# Tuning an antibody against ribosomal protein bL27c

The surface this antibody Fv covers on large ribosomal subunit protein bL27c has two characters. Exposed strands and nearby loops offer phenylalanines and isoleucines, while an adjoining loop is rich in lysine and arginine.

Target sequence: MAHKKGSGSTKNGRDSRSKRLGIKKYGGQTVKSGNIIIRQRGMKFKAGLNTKSGKDDTLFATANGIVFFKKRKNKPTTVDIILS

Starting design: VH: QVQLVQSGAEVKKPGSSVKVSCKASGGTSRGFVIGWVRQAPGQGLEWVGSVLPVPNYANYARKFQGRVTITADKSSNIAYMELTSLRFEDTAVYYCARIKFSIDGGLLFYNHFSMEVWGQGTTVTVSS VL: QSALTQPPSASGSPGQSVTISCTGTYNDDEYENSVSWYQQHAGKVPKLMIFEDSKRPSGVPDRFSGSKSGNTASLTVSGLQAEDEADYYCSSSDDDTFGLVFGGGTKLTVL

Modelled complex:
């Protein structure tokens, strides 16, 4: 196996260090459409109002506004963008 | 410090409407969300509703859905609560209050809140 | 819509502790609840005493404490003083509307 493919691009993206996971926009922060709110693996947070999940479970704002959260029992917290 | 000053008492007939105002003044009044609570004579507190500044996001109590409209005028820092099709049981003191959202771990939760600064109340009397 | 049950009255002598309960008939299986307590003296506006189950706003004496276990929240007033005589209301989140629901209130009498 091989091989070195990885070595040719040994700055390999599998490390994920250049795309650190976590909350990128906290509650009360202003966002614009397209801003990343949360980088995550799996649905630790769920997309809600004015948000969408991307192919890698990243949550993005789909409108300009303020980041709010909705706390759920035994289910992922939902991320909403509330227009200001 | 924020102060909330409400419009004066109103006497209304059944079937009519009332619109109560709540002006925020002092301190930083921009960006405040105002909630509404009423209290009928000799009774307890009852949630009426609030509106976050997201289109169609209102948390009106079920018994008021279809009869209440809560709005805010950001340019004047005045919130309004309008209640239509008034009935005798709508006689109450109507309070506005500033909503304080829960914060946990840097996360602001809009489905967890309390009411920290209260207006003086507006008495609405529905009589024929 | 959820209902919160409080005893209609409670009493204690100066210096004693009194606990007022607040029990929900519908625990939120979907959303976590957040309990607040309000004090209202006769003829006055309500005042926030406890938020987020147990936190006190600035200016509220530490003899007011809140707790929550399971389906029941409690407000404890220790070192009872005459000025503590008032109506006390609990509130919690309403799953249905994301607004609030209040308990029926407890009249606290200081003997």
């Amino acid at each position: 196996m091989a091989h070195k493919k990885g070595s040719g691009s040994t700055k390999n993206g599998r490390d994920s260090r250049s795309k650190r996971l976590g909350i990128k926009k906290y509650g009360g922060q202003t966002v614009k459409s397209g801003n990343i709110i949360i980088r995550q693996r799996g649905m630790k947070f769920k997309a809600g109002l004015n948000t969408k999940s991307g192919k890698d479970d990243t949550l993005f704002a789909t409108a300009n506004g303020i980041v709010f959260f909705k706390k759920r029992k035994n289910k992922p917290t939902t991320v909403d963008i509330i227009l200001s | 410090q924020v102060q909330l000053v409400q419009s004066g008492a109103e006497v209304k007939k059944p079937g009519s409407s009332v619109k109560v105002s709540c002006k925020a003044s002092g301190g930083t009044s921009r960006g405040f969300v105002i909630g509404w609570v009423r209290q009928a004579p000799g009774q307890g507190l009852e949630w009426v509703g609030s509106v976050l500044p997201v289109p169609n996001y209102a948390n009106y109590a079920r018994k008021f859905q279809g009869r209440v409209t809560i709005t805010a005028d950001k340019s004047s820092n005045i919130a309004y609560m309008e209640l239509t099709s008034l009935r005798f049981e709508d006689t109450a003191v109507y309070y506005c209050a500033r909503i304080k959202f829960s914060i946990d771990g840097g996360l602001l939760f809009y489905n967890h809140f309390s009411m920290e600064v209260w207006g003086q109340g507006t008495t609405v009397t529905v009589s024929s | 819509q959820s209902a919160l049950t409080q005893p209609p009255s409670a009493s204690g002598s100066p210096g004693q502790s009194v606990t007022i309960s607040c029990t929900g008939t519908y625990n939120d299986d979907e959303y976590e609840n957040s309990v607040s307590w309000y004090q209202q003296h006769a003829g006055k506006v309500p005042k926030l005493m406890i938020f987020e189950d147990s936190k006190r706003p600035s200016g509220v004496p530490d003899r007011f404490s809140g707790s929550k276990s399971g389906n029941t929240a409690s407000l404890t007033v220790s070192g009872l003083q005459a000025e503590d005589e008032a109506d006390y209301y609990c509130s919690s989140s309403d799953d249905d509307t994301f607004g609030l629901v209040f308990g029926g209130g407890t009249k606290l009498t200081v003997l």

At the start, CDR-H3 runs along target F68, F69 and K70, CDR-H2 meets target I82 and L83, and CDR-L1 faces the basic loop from target K71 to K75. Residues are numbered sequentially along each chain, not by an antibody scheme.

All structures and binding changes here are computed, not measured in the lab. Each mutant is built on the best design so far and compared with it.

## 1. VH G31A + P55V + F101L + Y110I

This mutant is predicted to be strongly beneficial and becomes the best design so far. VH A31 reaches target F68, which VH L101 still contacts, and VH V55 rests against target L83 and S84, where proline only grazed L83. VH I110 gives up tyrosine's hydrogen bond to target D80 but keeps the backbone bond to F69. Elsewhere, VH R30 gains a hydrogen bond to target T30, CDR-L3 reaches target F68 and I82, and VH D104 loses its salt bridge to target K71. Aliphatic side chains may fit this surface better, though no single replacement can take the credit.

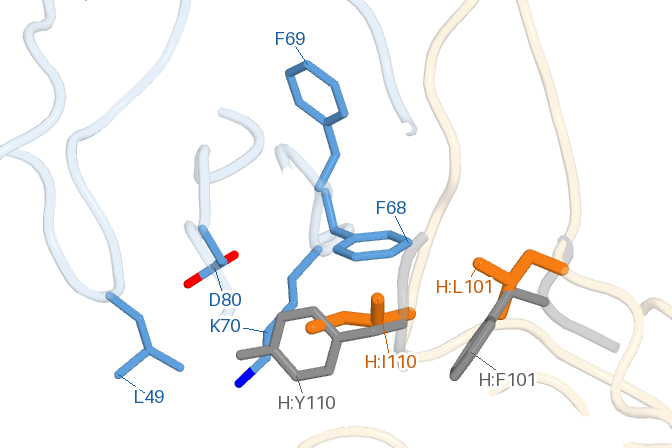
VH Y110I and F101L near target F68, F69, K70 and D80, with old side chains in gray, new ones in orange and target residues in blue. Each close-up shows one of several predicted models, with close polar atoms joined by dashes; only those that persist from model to model count as bonds in the text.

## 2. VH L101R + L108N + I110H

These replacements are expected to hurt badly and are dropped. VH R101 hardly reaches target F68, and VH N108 loses both that ring and the backbone hydrogen bond to target F69. VH H110 keeps isoleucine's contacts. Polar groups probably make a poor cover for the exposed phenylalanine.

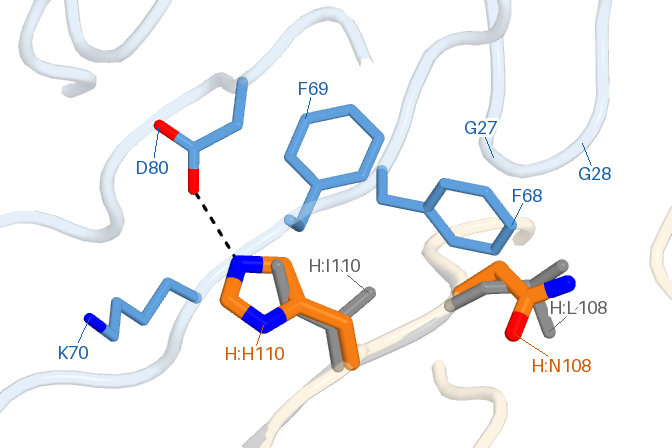
VH I110H and L108N with target G27, F68, F69 and K70.

## 3. VL E30D

The change is predicted to be neutral, so glutamate stays. In CDR-L1, the shorter acid trades a salt bridge with target R72 for one with K75 and keeps the backbone hydrogen bond to K73. The basic loop seems to offer a carboxylate interchangeable partners.

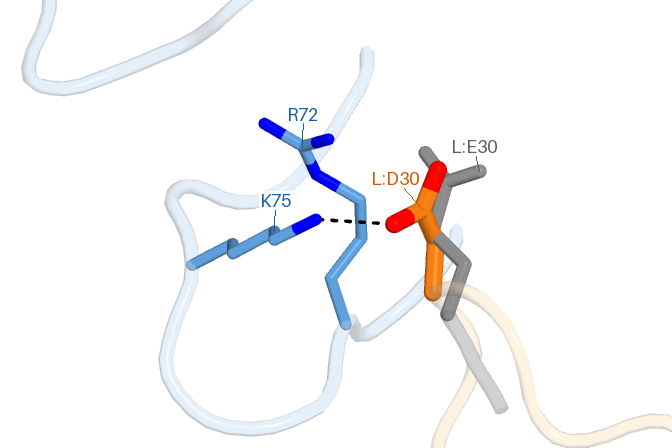
VL E30D beside target R72 and K75.

## 4. VH R30N

Asparagine comes out ahead in the prediction and is carried forward. Arginine at this CDR-H1 position touched target G28 and hydrogen-bonded to T30. Asparagine bonds to the backbone of G28 and also lies against target I66, although VH A31 loses touch with target F68. A short amide plausibly sits more snugly here than a long, flexible cation.

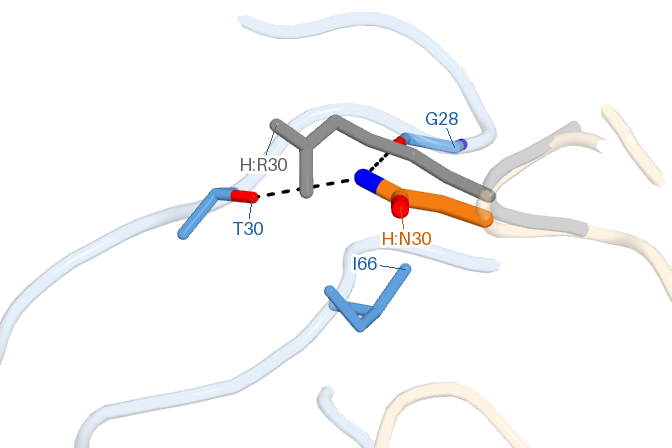
VH R30N with target G28, T30 and I66.

## 5. VH V55P + L107R and VL E32W + F98T

The combination is predicted to be strongly deleterious and is discarded. VH P55 gives up valine's contacts with target I66, L83 and S84. VH R107 reaches target I23 and keeps F69 but loses F45, placing a charge in a hydrophobic patch. VL W32 loses the backbone bond to target K71, VL T98 leaves target F68, and VH N30 lets go of the target. Any of these losses could contribute.

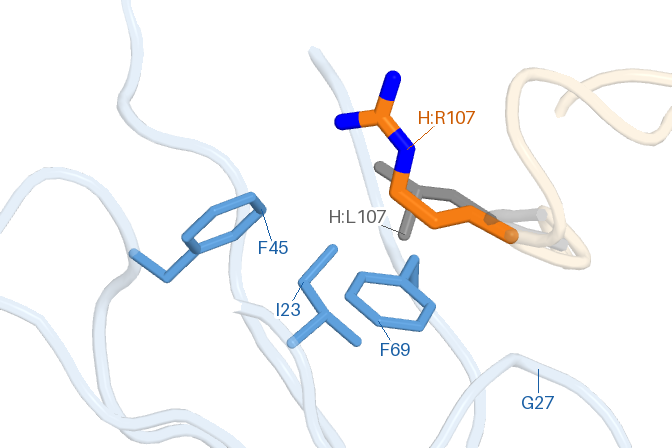
VH L107R among target I23, F45 and F69.

## 6. VH N30S + I34V + I110L + H112R

This mutant falls behind in the prediction and is not kept. VH L110 preserves the contacts with target F68, F69, K70 and D80, VH R112 still touches target K71, and VH 34 stays out of the interface. The visible loss is at VH 30, where serine no longer holds target G28 or I66. That is a likely cause, though arginine beside a lysine may also be unfavorable.

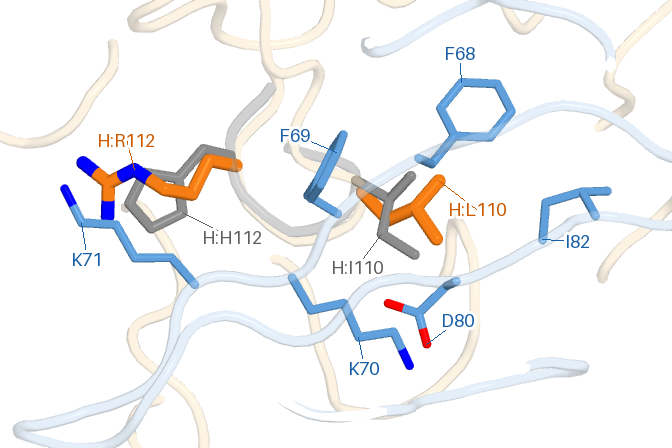
VH I110L and H112R with target F68, K70, K71 and D80.

## 7. VH L107P

On its own, this replacement is expected to hurt severely, and leucine stays. Leucine in CDR-H3 spans target F45 and F69, whereas proline reaches only F69. VH F109 picks up target T77, but the distant VH N30 loses its contacts. Proline's short reach and constrained backbone may shift the way the whole antibody sits.

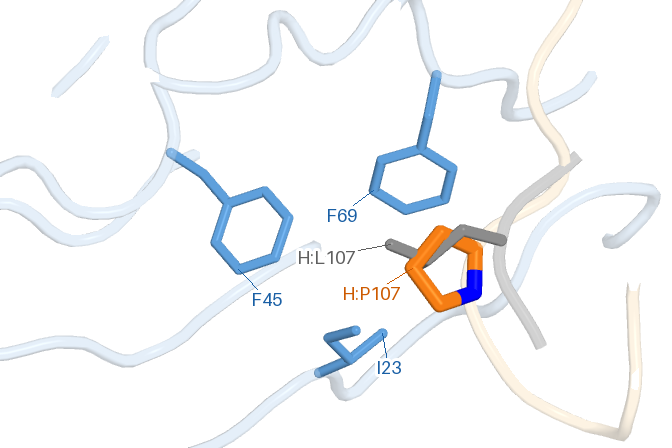
VH L107P with target I23, F45 and F69.

## 8. VH N30D + V55E + F109W

The mutant comes out far behind in the prediction and is set aside. It cannot be placed reliably on the target, so its contacts are unknown. Acids replace the residues that touched target I66, and a larger ring replaces VH F109 against target F69, K70 and K71. Either charge near a hydrophobic surface or crowding could be responsible.

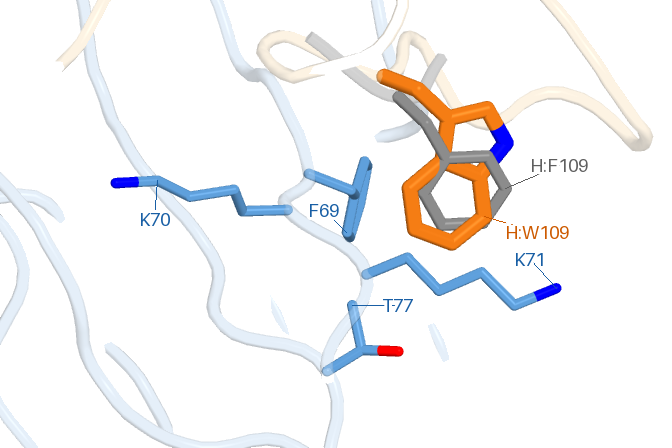
VH F109W with target F69, K70, K71 and T77.

## 9. VH V54K + F109Q + N111E and VL D29E

These replacements are predicted to be highly deleterious and are dropped. The binding arrangement is again too uncertain to read. Previously, VH V54 met target I66, VH F109 lay along target F69 to K71, and VH N111 bonded to the K71 backbone, while VL D29 only brushed target K73. Losing the hydrophobic side chains may outweigh any attraction between the new VH glutamate and the target's lysines.

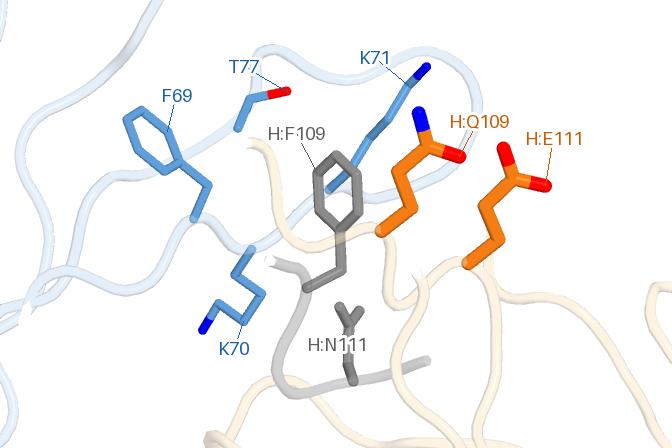
VH F109Q and N111E near target F69, K70 and K71.

## 10. VH I110Y and VL D29N + E30Y

The set is expected to hurt considerably and is not carried forward. Tyrosine at VH 110 restores the hydrogen bond to target D80. In CDR-L1, however, VL N29 makes no lasting contact, and VL Y30 loses the salt bridge to target R72 and the backbone bond to K73. Removing acids opposite a basic loop is a plausible cost, and the returning ring may be another.

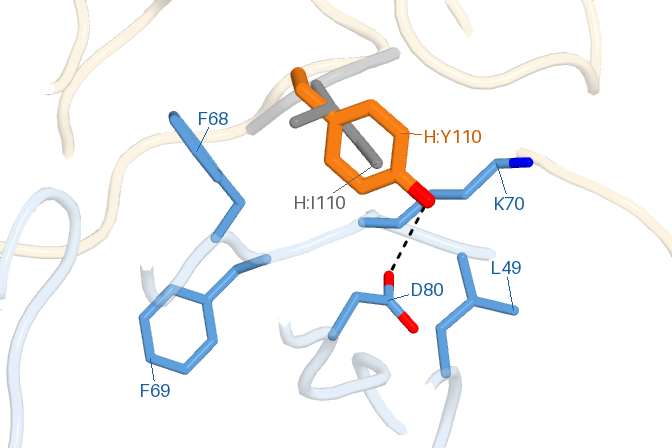
VH I110Y with target F68, F69, K70 and D80.

## 11. VH I110F

Phenylalanine alone comes out far behind in the prediction, so isoleucine remains. Isoleucine sat among target F68, K70 and D80, but the mutant yields no dependable model of the complex. Hydrophobicity is evidently not enough. A rigid ring may fit poorly here, especially without the hydroxyl that lets tyrosine bond to target D80.

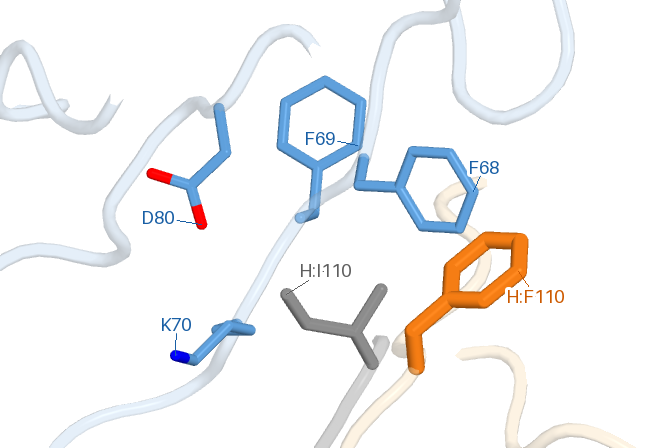
VH I110F with target F68, F69, K70 and D80.

## 12. VH L107I + L108I and VL Y31F

These conservative replacements are predicted to be deleterious and are left out. VH I107 keeps target F45 and F69 and adds I23, VH I108 keeps target G27, F68 and the backbone bond to F69, and VL F31 still meets target K70 and R72. The contacts do not explain the decline.

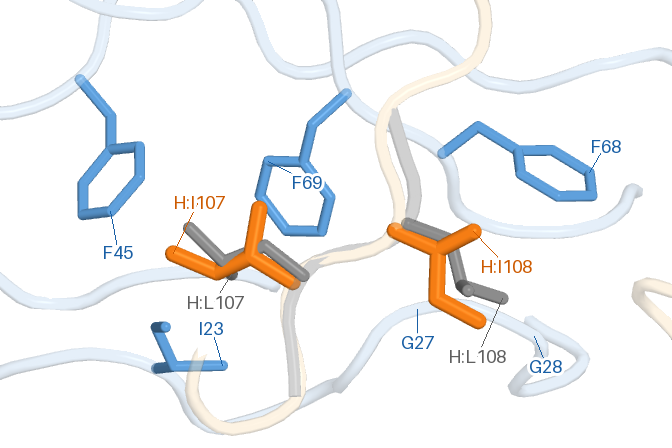
VH L108I and L107I with target I23, G27, F45, F68 and F69.

## 13. VH H112Q and VL N33Q + D94T

This mutant is expected to help and becomes the best design so far. VH Q112 touches target K71 as histidine did, and neither VL position holds a contact before or after. Nearby, VH N111 adds contact with target K71 and VL E32 with target R72, while VL F98 leaves target F68. The benefit may come from loops settling against the basic stretch, but its source is unresolved.

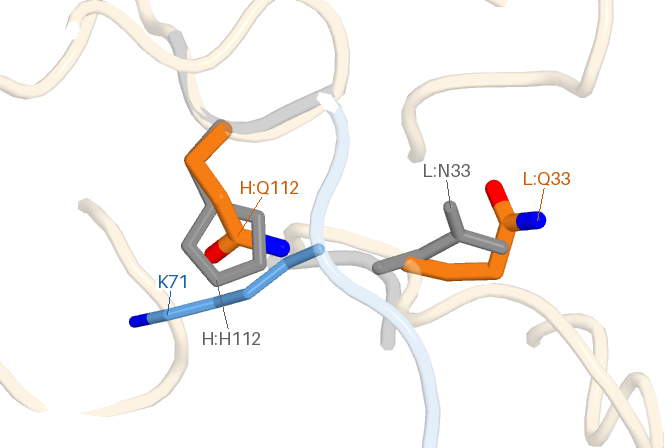
VH H112Q and VL N33Q, with target K71.

## 14. VH Y57N + I110M and VL E32A

Together these are predicted to be neutral, and none is adopted. In CDR-H2, VH N57 keeps target I82 and exchanges side-chain contact with L83 for a hydrogen bond to its backbone. VH M110 retains isoleucine's partners and adds target I82. VL A32 keeps the backbone bond to target K71 but loses R72 and K73. Gains and losses may cancel, and a flexible hydrophobic chain appears tolerable at VH 110.

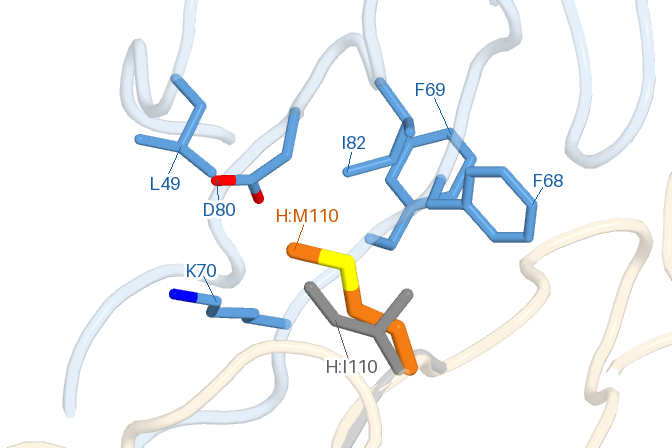
VH I110M with target F68, K70, D80 and I82.

## 15. VH N30R + Y57R + L107S + F109G

The prediction puts this mutant far behind, and it is discarded. VH S107 and G109 lose the contacts their larger predecessors made with target F45 and F69 to K71, and VH G106 loses its backbone bond to target G27. VH R30 only skims target G28, and VH R57 keeps target I82 but not L83. Stripping hydrophobic bulk from CDR-H3 is probably much of the cost.

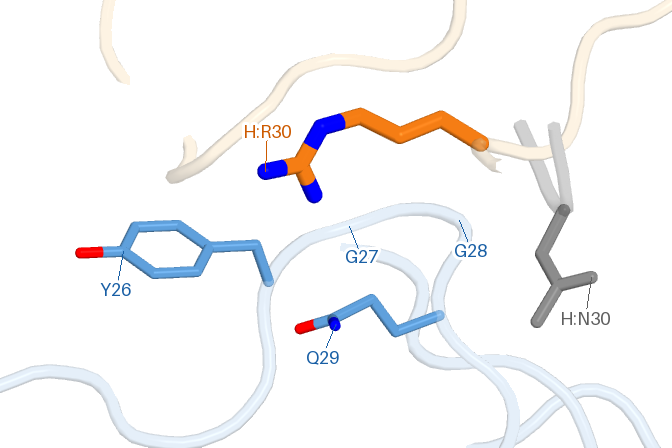
VH N30R near target Y26, G27, G28 and Q29, with the old binder laid onto the new pose.

## 16. VL L100F

This replacement is expected to make little difference, so leucine stays. Neither side chain at this CDR-L3 position engages the target, which fits the outcome, although VL E32 loses its contact with target R72.

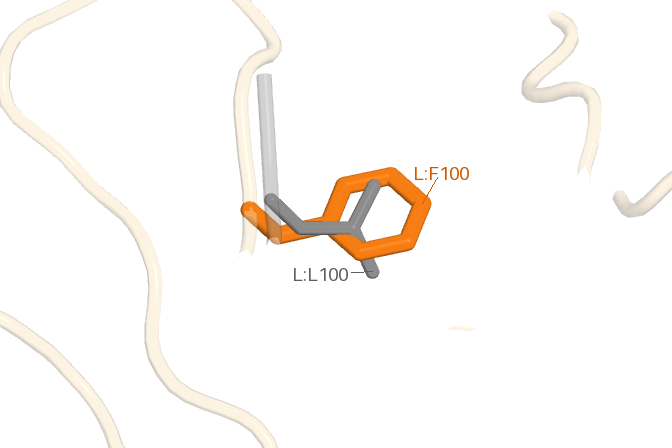
VL L100F, with no target residue close enough to be drawn.

## 17. VL D95N

Asparagine comes out level in the prediction and is not adopted. Aspartate in CDR-L3 only grazed target K70, whereas the new residue forms a backbone hydrogen bond with it. That bond may merely offset the loss of a negative charge near the lysine.

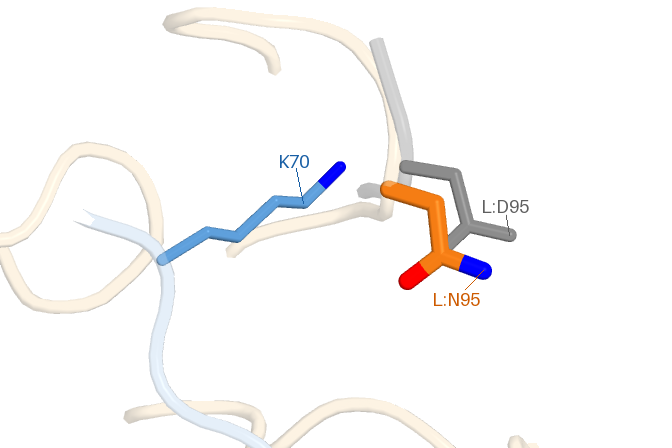
VL D95N beside target K70.

## 18. VH I103D + F113A + E116D

These replacements are predicted to be beneficial and are kept. None of these CDR-H3 positions has a lasting target contact before or after. Elsewhere, VH N30 gains a hydrogen bond to target T30, VH A31 returns to target F68, VH I110 shifts from target K70 to I82, and VL E32 leaves target R72. The effect is presumably indirect, through loop shape or added negative charge toward a basic target.

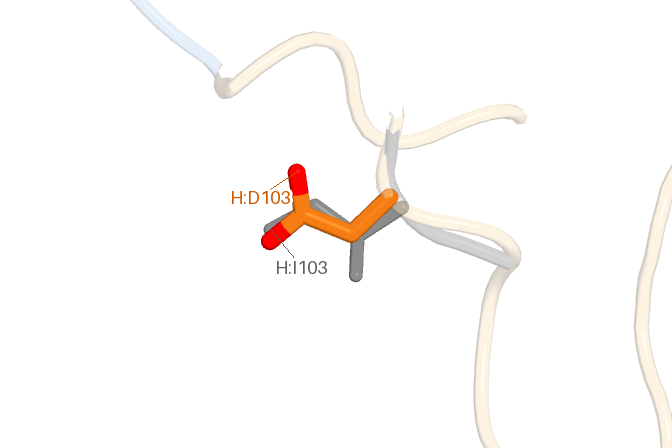
VH I103D, with no target residue close enough to be drawn.

## The resulting design

Mutant 18 is the best overall, with a confidently modelled interface and a large predicted gain over the start. It carries VH R30N + G31A + P55V + F101L + I103D + Y110I + H112Q + F113A + E116D and VL N33Q + D94T.

Final design: VH: QVQLVQSGAEVKKPGSSVKVSCKASGGTSNAFVIGWVRQAPGQGLEWVGSVLPVVNYANYARKFQGRVTITADKSSNIAYMELTSLRFEDTAVYYCARIKLSDDGGLLFINQASMDVWGQGTTVTVSS VL: QSALTQPPSASGSPGQSVTISCTGTYNDDEYEQSVSWYQQHAGKVPKLMIFEDSKRPSGVPDRFSGSKSGNTASLTVSGLQAEDEADYYCSSSTDDTFGLVFGGGTKLTVL

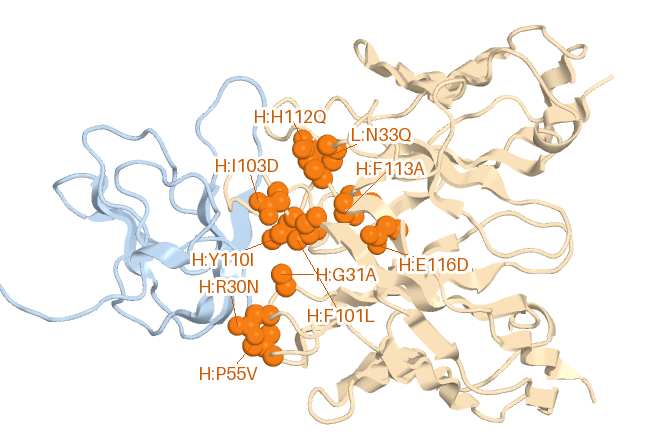
The final complex, with the target in pale blue, the binder in pale orange and side chains that differ from the start as orange spheres.

## What this target wants from a binder

The predictions favor a hydrophobic CDR-H3 bonded backbone to backbone with target G27 and F69. VH L107 spans target F45 and F69, VH L108 and L101 cover target F68, and VH F109 lies along target F69 to K71. At VH 110 they favor an aliphatic side chain, with isoleucine retained and methionine apparently tolerated.

Around that core, the favored design places asparagine at VH 30 against target G28, T30 and I66, and valines at VH 54 and 55 over target I66 and L83. It meets the basic loop with VH N111 and Q112 and an acidic CDR-L1, where either glutamate or aspartate serves at VL 30.

The clearest things to avoid, each predicted to hurt on its own, are proline at VH 107 and phenylalanine at VH 110. Combinations that put polar or charged residues on the hydrophobic patches also fare poorly. An extra hydrogen bond or contact is no guarantee of better predicted binding, and positions outside the interface can still matter.